# Tuning a nanobody against a Cohnella tail terminator

A proline just beyond the end of a helix is the landmark of this site. It sits in a loop that runs Pro-Gly-Met-Pro and carries on toward a pair of glutamates. The target is the tail terminator from Cohnella, or possibly one domain of it, and the binder is a 114-residue nanobody.

Target: MTTIFEVREAVIGTIGEAFPGMPILAEEIPQEQARPFFFVKDLPVVHSRIMGRRYVRSHSYEVQYFPSSIEGANQEILDVAERLTELLEQIRLGSGNLRGKGMRFETVEGVLRFMVTTDIHVFKTKEPVPLMGSASFKERVE

Starting nanobody: QVQLVESGGGLVQAGGSLRLSCAASGSTLSDYNVGWYRQAPGKQRELVAAITRKGSTYYADSVKGRFTLSRDNAKNTVYLQMNSLKPEDTAVYYCNVWYGTSYWGQGTQVTVSS

The predicted pose of the binder on its target:
Amino acid sequence: MTTIFEVREAVIGTIGEAFPGMPILAEEIPQEQARPFFFVKDLPVVHSRIMGRRYVRSHSYEVQYFPSSIEGANQEILDVAERLTELLEQIRLGSGNLRGKGMRFETVEGVLRFMVTTDIHVFKTKEPVPLMGSASFKERVE
Amino acid sequence: QVQLVESGGGLVQAGGSLRLSCAASGSTLSDYNVGWYRQAPGKQRELVAAITRKGSTYYADSVKGRFTLSRDNAKNTVYLQMNSLKPEDTAVYYCNVWYGTSYWGQGTQVTVSS
Repeated sequence: MTTIFEVREAVIGTIGEAFPGMPILAEEIPQEQARPFFFVKDLPVVHSRIMGRRYVRSHSYEVQYFPSSIEGANQEILDVAERLTELLEQIRLGSGNLRGKGMRFETVEGVLRFMVTTDIHVFKTKEPVPLMGSASFKERVE
Repeated sequence: QVQLVESGGGLVQAGGSLRLSCAASGSTLSDYNVGWYRQAPGKQRELVAAITRKGSTYYADSVKGRFTLSRDNAKNTVYLQMNSLKPEDTAVYYCNVWYGTSYWGQGTQVTVSS
């Protein structure tokens, strides 16, 4: 089953392949980080029940781009935004692809903020709850 | 906490060569993307060369064909071989690694005299 971490790594990896040599951060920005660079911010993961035991797990990301110069970077920002729009339609995950959707962007204080969402379809299998005094944990015994 | 130590800088005549080293401690360098940056006086720090965790390389146009980046995982070290050096290559050279966040070394001075 595809994990939340694996989806984030797929997004980061897809961007990294298209922007060779470009730093892509995801946890924190050091005080003296050199430009340009990306920062990928996780947005809340949303679980939506579709029918029965079928769920959609929606993963959303804010891809921030800090341009080379602080002033006059509008064309650089727009070029990156167009590249991300085309790139993130297909997010490589192992041997398959996730589809990026809901893409939009804005510039806030000279930083590009690019939004993308990808969905994972999940079918939940119900497992019995162990009874008191029985074999302790089924997942550990097998 | 990753700690990076650059070495191999110095004074060299134009046309000469230097080999910079970046040795890491506190983490395995092969788990990171590694970049060499340089900063000349009064200028912003600029990316010169990088090698990804998967081994792909990047070079700035100003150094292509003259600089070669390599990784020695056994020594937990990354090298920048700088050939055909020019006075405009004069700068402090910094090692940078990133995966999740970023760490910087303290830099090593390279001075190329005409």

The structures were all computed, so read every effect on binding as a prediction rather than a measurement. Numbering runs sequentially along each chain, with no antibody scheme applied. Each candidate was built on the best design so far, the incumbent, and compared with it.

In the starting model, the binder's L47 and Y58 lay against the P20–G21 turn of the target loop. CDR3 followed that loop onward, and its Y99 reached E9 on the target's helix.

## CDR3 along the target loop

The G100F change seemed to hurt predicted binding. The binder's G100 had formed backbone-to-backbone hydrogen bonds with target A26 and E27. Phenylalanine kept them and added packing against target F5, R8 and I12, but the neighbouring binder residue T101 lost its hold on target E28. The ring may have been accommodated at the expense of the loop around it. The starting design remained the incumbent.

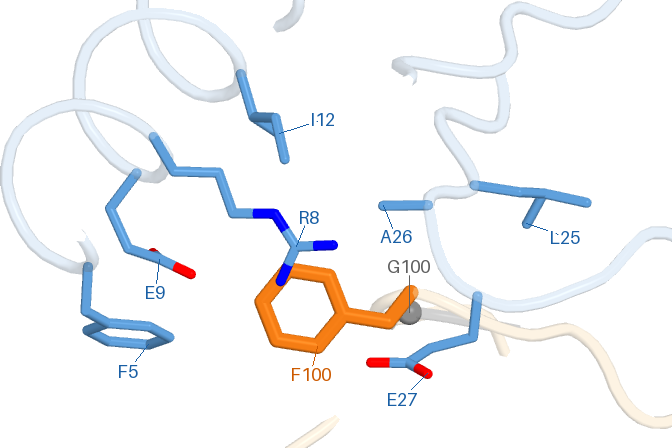
G100F near target F5, R8, I12, A26 and E27, with the old side chain in gray, the new one in orange and target residues in blue. In every panel, a dashed line is a polar contact in that particular model; the discussion ignores those that don't recur across predictions.

Following W98L, the modelled complex was much less stable. This CDR3 tryptophan had rested on target M22, P23 and L25, and with leucine no reliable binding pose emerged. Flat aromatic rings pack well against proline, so a smaller, branched side chain probably could not cover the same surface. W98 stayed.

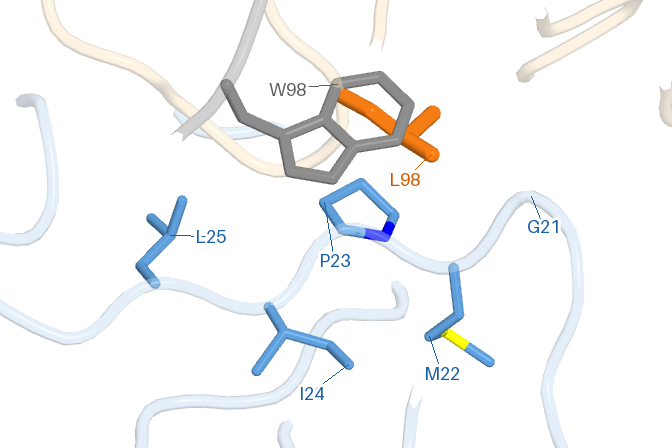
W98L laid onto the earlier design's pose, beside target M22, P23 and L25.

With T101R, the binder was expected to hold the target about as tightly as the incumbent did. The CDR3 threonine had packed against target E28 and hydrogen-bonded to its backbone. Arginine traded that bond for salt bridges to E27 and E28. Exposed ion pairs often gain little over contact with water, which could explain the even exchange. The change was not kept.

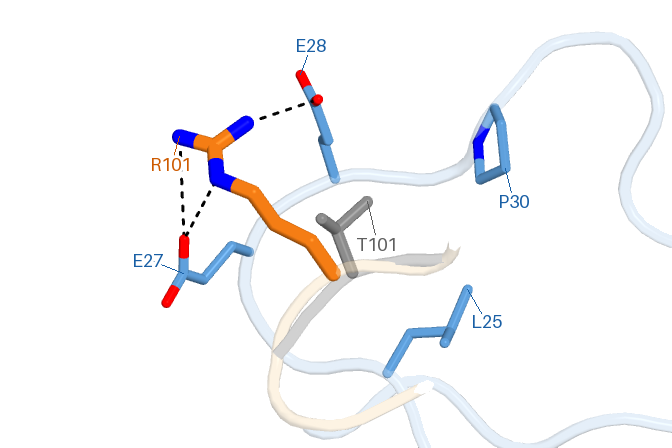
T101R beside target E27 and E28.

On a quick pass, N96T seemed to help predicted binding. The asparagine, at the base of CDR3, had only grazed target Q33, and threonine made no consistent contact with the target. The binder's S102 also lost its packing against target L25 and P30, so the contacts did not explain the gain. This candidate became the incumbent.

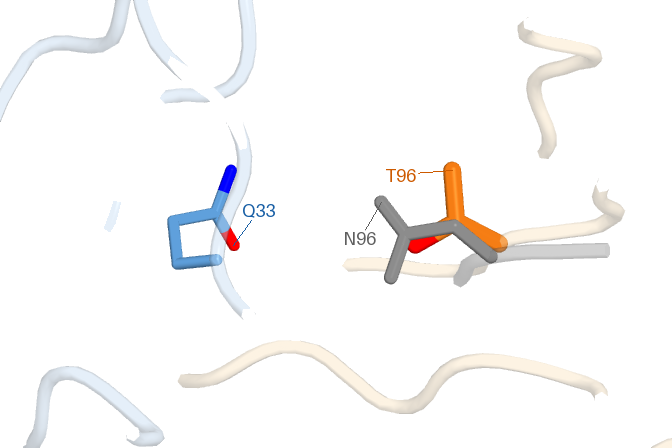
N96T, shown with target Q33.

When A50S and W98F were introduced together, the predicted verdict was severe impairment. A50, in CDR2, had just brushed target G21, while W98 had covered G21, M22 and P23. The pair yielded no trustworthy pose. Given the leucine result, loss of the large indole ring was the likelier cause, but neither change was tested alone. Both were dropped.

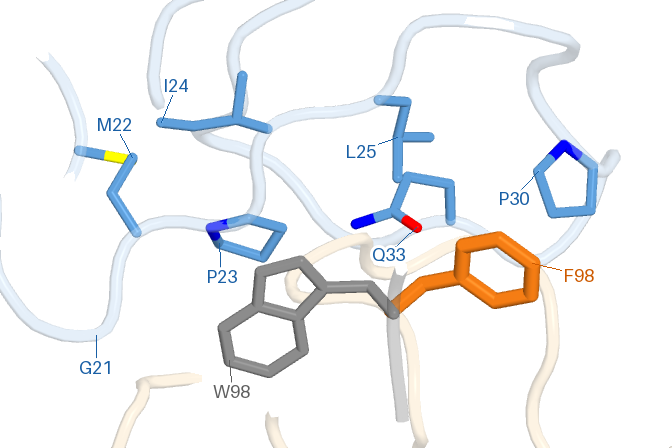
W98F laid onto the earlier design's pose, near target G21, M22 and P23.

## The helix face and the start of the loop

The Y99F change seemed to help in the model. The CDR3 tyrosine had packed against target E9 and hydrogen-bonded to it. Without the hydroxyl, the ring lay across E9, I12 and G13, and the nanobody shifted. In the new pose, N33 of CDR1 bonded to the backbone of target G16, and T52 of CDR2 packed against and bonded to target E17. Lost in exchange were the salt bridge from binder R53 to E9 and the hydrogen bonds made by binder T101 and S102.

A glycine leaves a flat spot on a helix, and next to an isoleucine that makes a good seat for a nonpolar ring. Removing the hydroxyl probably let the ring settle there. F99 joined T96 in the incumbent.

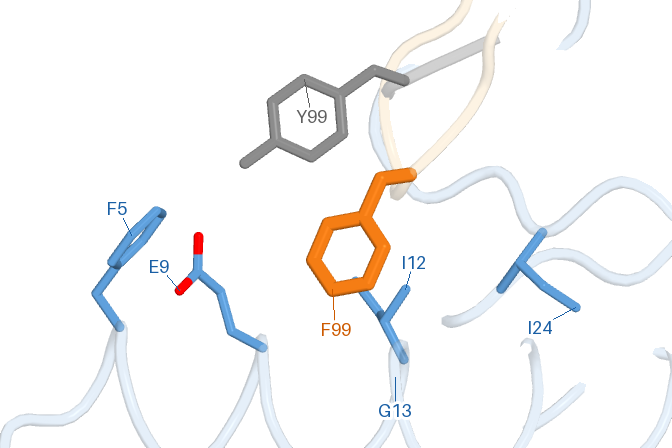
Y99F against target E9, I12 and G13.

Following W98V, the computed complex was far less stable. In the shifted pose, the tryptophan had lain on target M22, P23 and I24. Valine gave no dependable pose, presumably because it was much too short to span those residues. The incumbent stood.

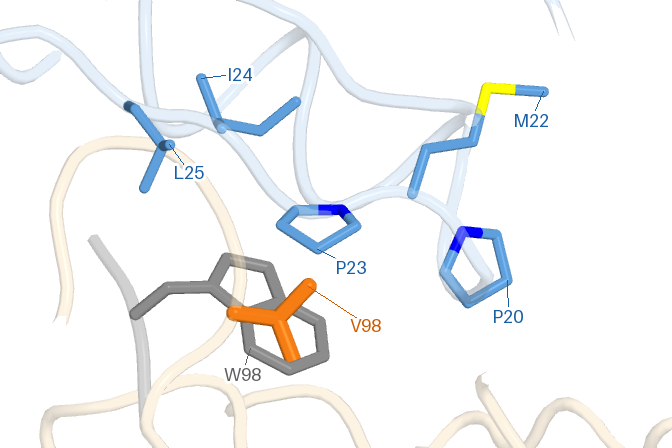
W98V laid onto the earlier design's pose, near target M22, P23 and I24.

## CDR2 at the proline–glycine turn

With T52S and Y58D together, the binder was predicted to bind more tightly. Serine kept the threonine's hydrogen bond to target E17 and its packing against E17 and P20. Aspartate touched target P20 and G21, as tyrosine had. The new contacts appeared elsewhere: binder N33 bonded to the backbone of P20, while W98 packed against G21 and bonded to the backbone of M22.

Two smaller CDR2 side chains may have let the turn sit closer to the nanobody, though the credit could not be divided between them. Both were carried forward.

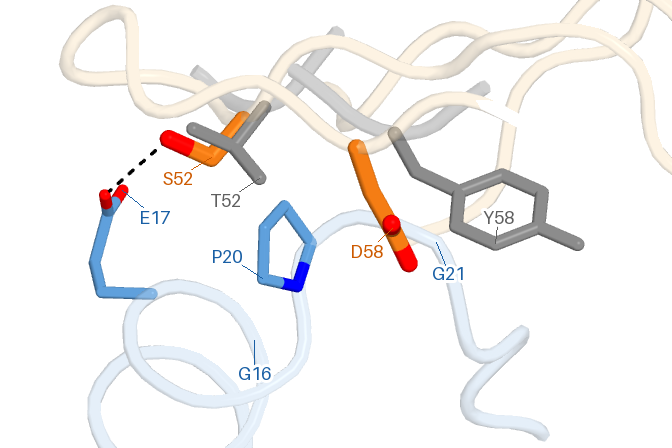
T52S and Y58D around target E17, P20 and G21.

At first look, D58E seemed neutral for predicted binding. Aspartate had packed against target P20 and G21, whereas the longer glutamate hydrogen-bonded to the backbone of G21. The binder's S56 also lost contact with P20. The new bond apparently just offset the lost packing, and D58 stayed.

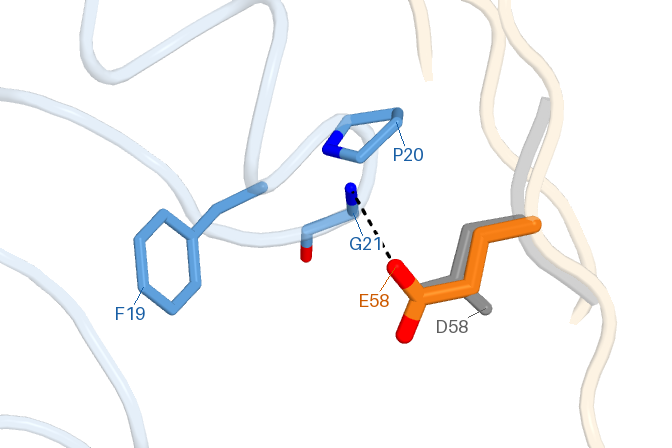
D58E beside target P20 and G21.

When D58H was introduced, the computed verdict was essentially no change. Histidine still touched target G21 but no longer P20. Since aspartate, glutamate and histidine all fared alike, this position seemed to need neither a negative charge nor an exact shape. The incumbent again kept D58.

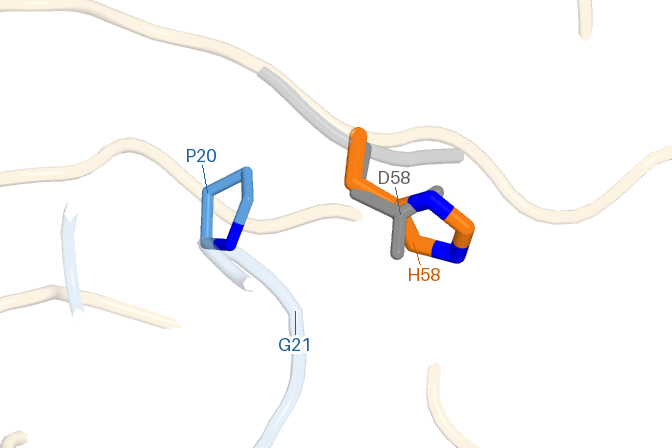
D58H beside target P20 and G21.

## CDR3 between helix and loop

The F99T change seemed to hurt predicted binding badly. Phenylalanine had covered target E9, I12 and G13, and with threonine the model could not place the binder with confidence. A short, polar side chain likely left that patch of helix uncovered. F99 was retained.

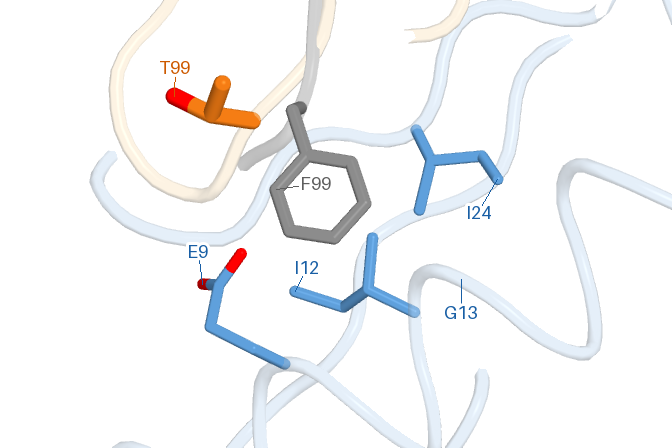
F99T near target E9, I12 and G13.

Following W98V, this time on the incumbent carrying S52 and D58, the predicted complex was again far less stable. The tryptophan had by then been packing along target G21 through I24 and bonding to the backbone of M22. Valine could offer neither that breadth nor a side-chain hydrogen bond, and no convincing pose resulted. The improved surroundings had not made W98 dispensable, and it stayed.

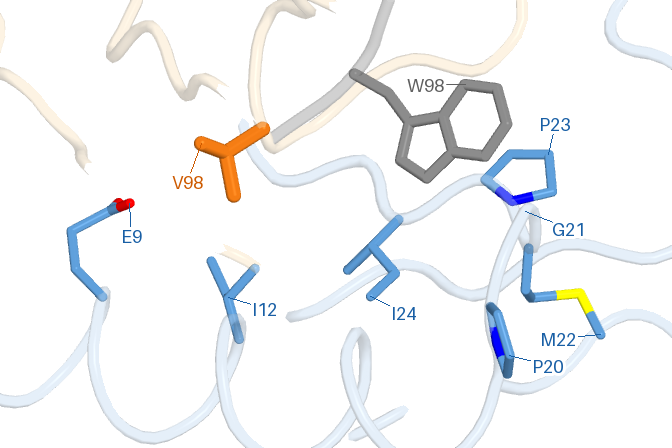
W98V near target G21, M22, P23 and I24.

With G100L, the binder was expected to bind much less tightly. The incumbent's glycine had made backbone hydrogen bonds with target I24, A26 and E27. Leucine kept the latter two and packed against E27, but lost I24, and the pose moved. Binder N33 let go of G16 and P20, and S52 lost its bond to E17.

Some contacts from the starting design returned, including binder Y37 on target A34 and W98 on L25, but they did not compensate. A side chain here probably obstructed the close approach of the two backbones. G100 was kept.

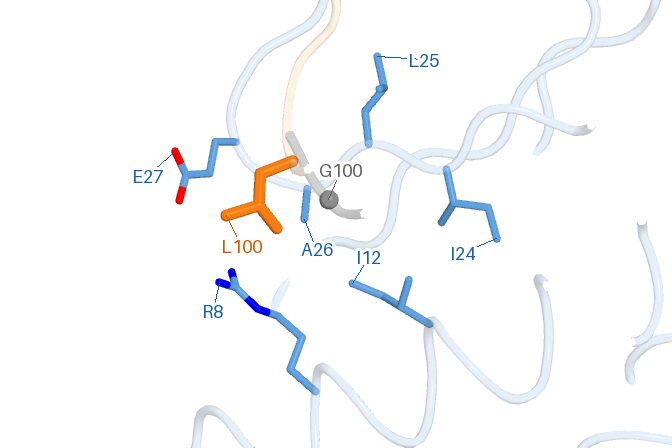
G100L alongside target I24, A26 and E27.

A quick pass on G100R suggested a large loss of predicted binding. Arginine formed salt bridges with target E9 and E27 and packed against F5, although it also came close to the like-charged R8. As with leucine, the backbone bond to I24 vanished, the pose shifted, and binder N33 and S52 lost their hydrogen bonds. Aromatic, aliphatic and charged replacements had all fared worse than glycine, pointing to bulk as the likely common problem. The change was discarded.

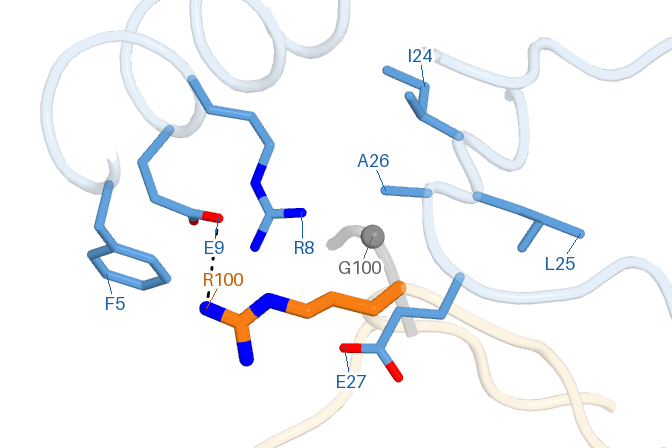
G100R among target F5, R8, E9, I24 and E27.

When F99Y was introduced, the modelled verdict was strong impairment. Restoring the hydroxyl restored the hydrogen bond to target E9, but the ring left I12 and G13. The nanobody regained several of its original contacts, with target E28, Q33 and A34, while giving up the N33 and S52 bonds to G16, P20 and E17. This mirrored Y99F and supported the inference that a single hydroxyl could tip the binder between two poses. F99 stayed.

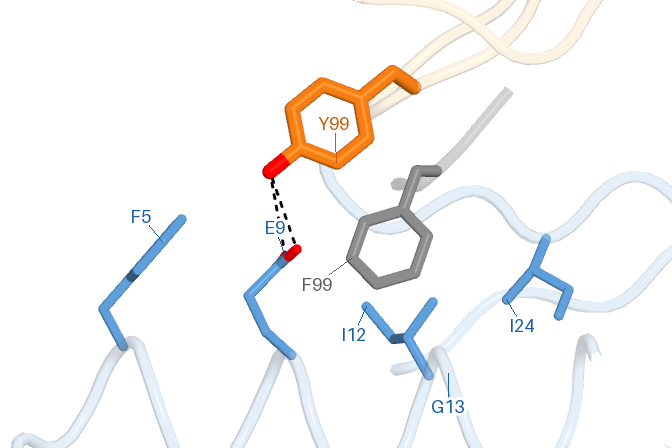
F99Y beside target E9, I12 and G13.

## The whole interface

The best design carried T52S, Y58D, N96T and Y99F. It was predicted to bind far better than the starting nanobody, and its interface was modelled with confidence.

Best design: QVQLVESGGGLVQAGGSLRLSCAASGSTLSDYNVGWYRQAPGKQRELVAAISRKGSTDYADSVKGRFTLSRDNAKNTVYLQMNSLKPEDTAVYYCTVWFGTSYWGQGTQVTVSS

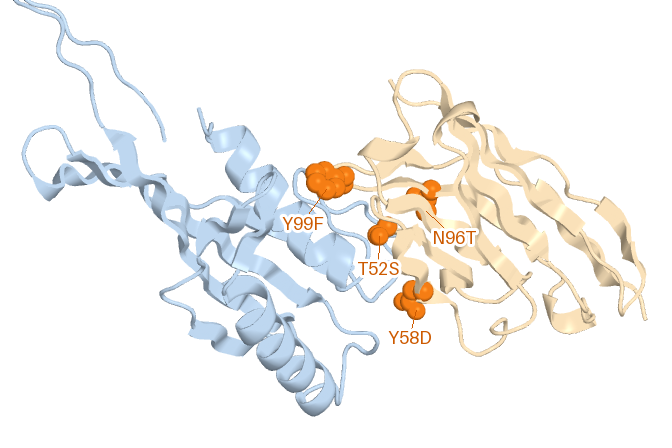
The whole final complex, with the target in pale blue, the binder in pale orange and side chains that differ from the start as orange spheres.

The predictions favored three adjacent CDR3 residues as the core of the interface. Position 98 wanted tryptophan, broad enough to cover target G21 through I24. Position 99 wanted phenylalanine, a ring with no hydroxyl, on target E9, I12 and G13. Position 100 wanted glycine, leaving its backbone free to pair with target I24, A26 and E27.

Around that core, the favored pose had binder N33 bonding to the backbone of G16 and P20, while S52 and the backbone of R53 and K54 held target E17. Serine at 52 was favored together with a polar residue at 58, where aspartate, glutamate and histidine served about equally. Threonine was preferred at 96 for reasons the contacts left open.

The models argued against shrinking W98 or F99, putting a hydroxyl on the ring at 99, or adding bulk at 100. Extra salt bridges to the target's glutamates brought no predicted gain, and this site appeared to reward aromatic packing and close backbone hydrogen bonding instead.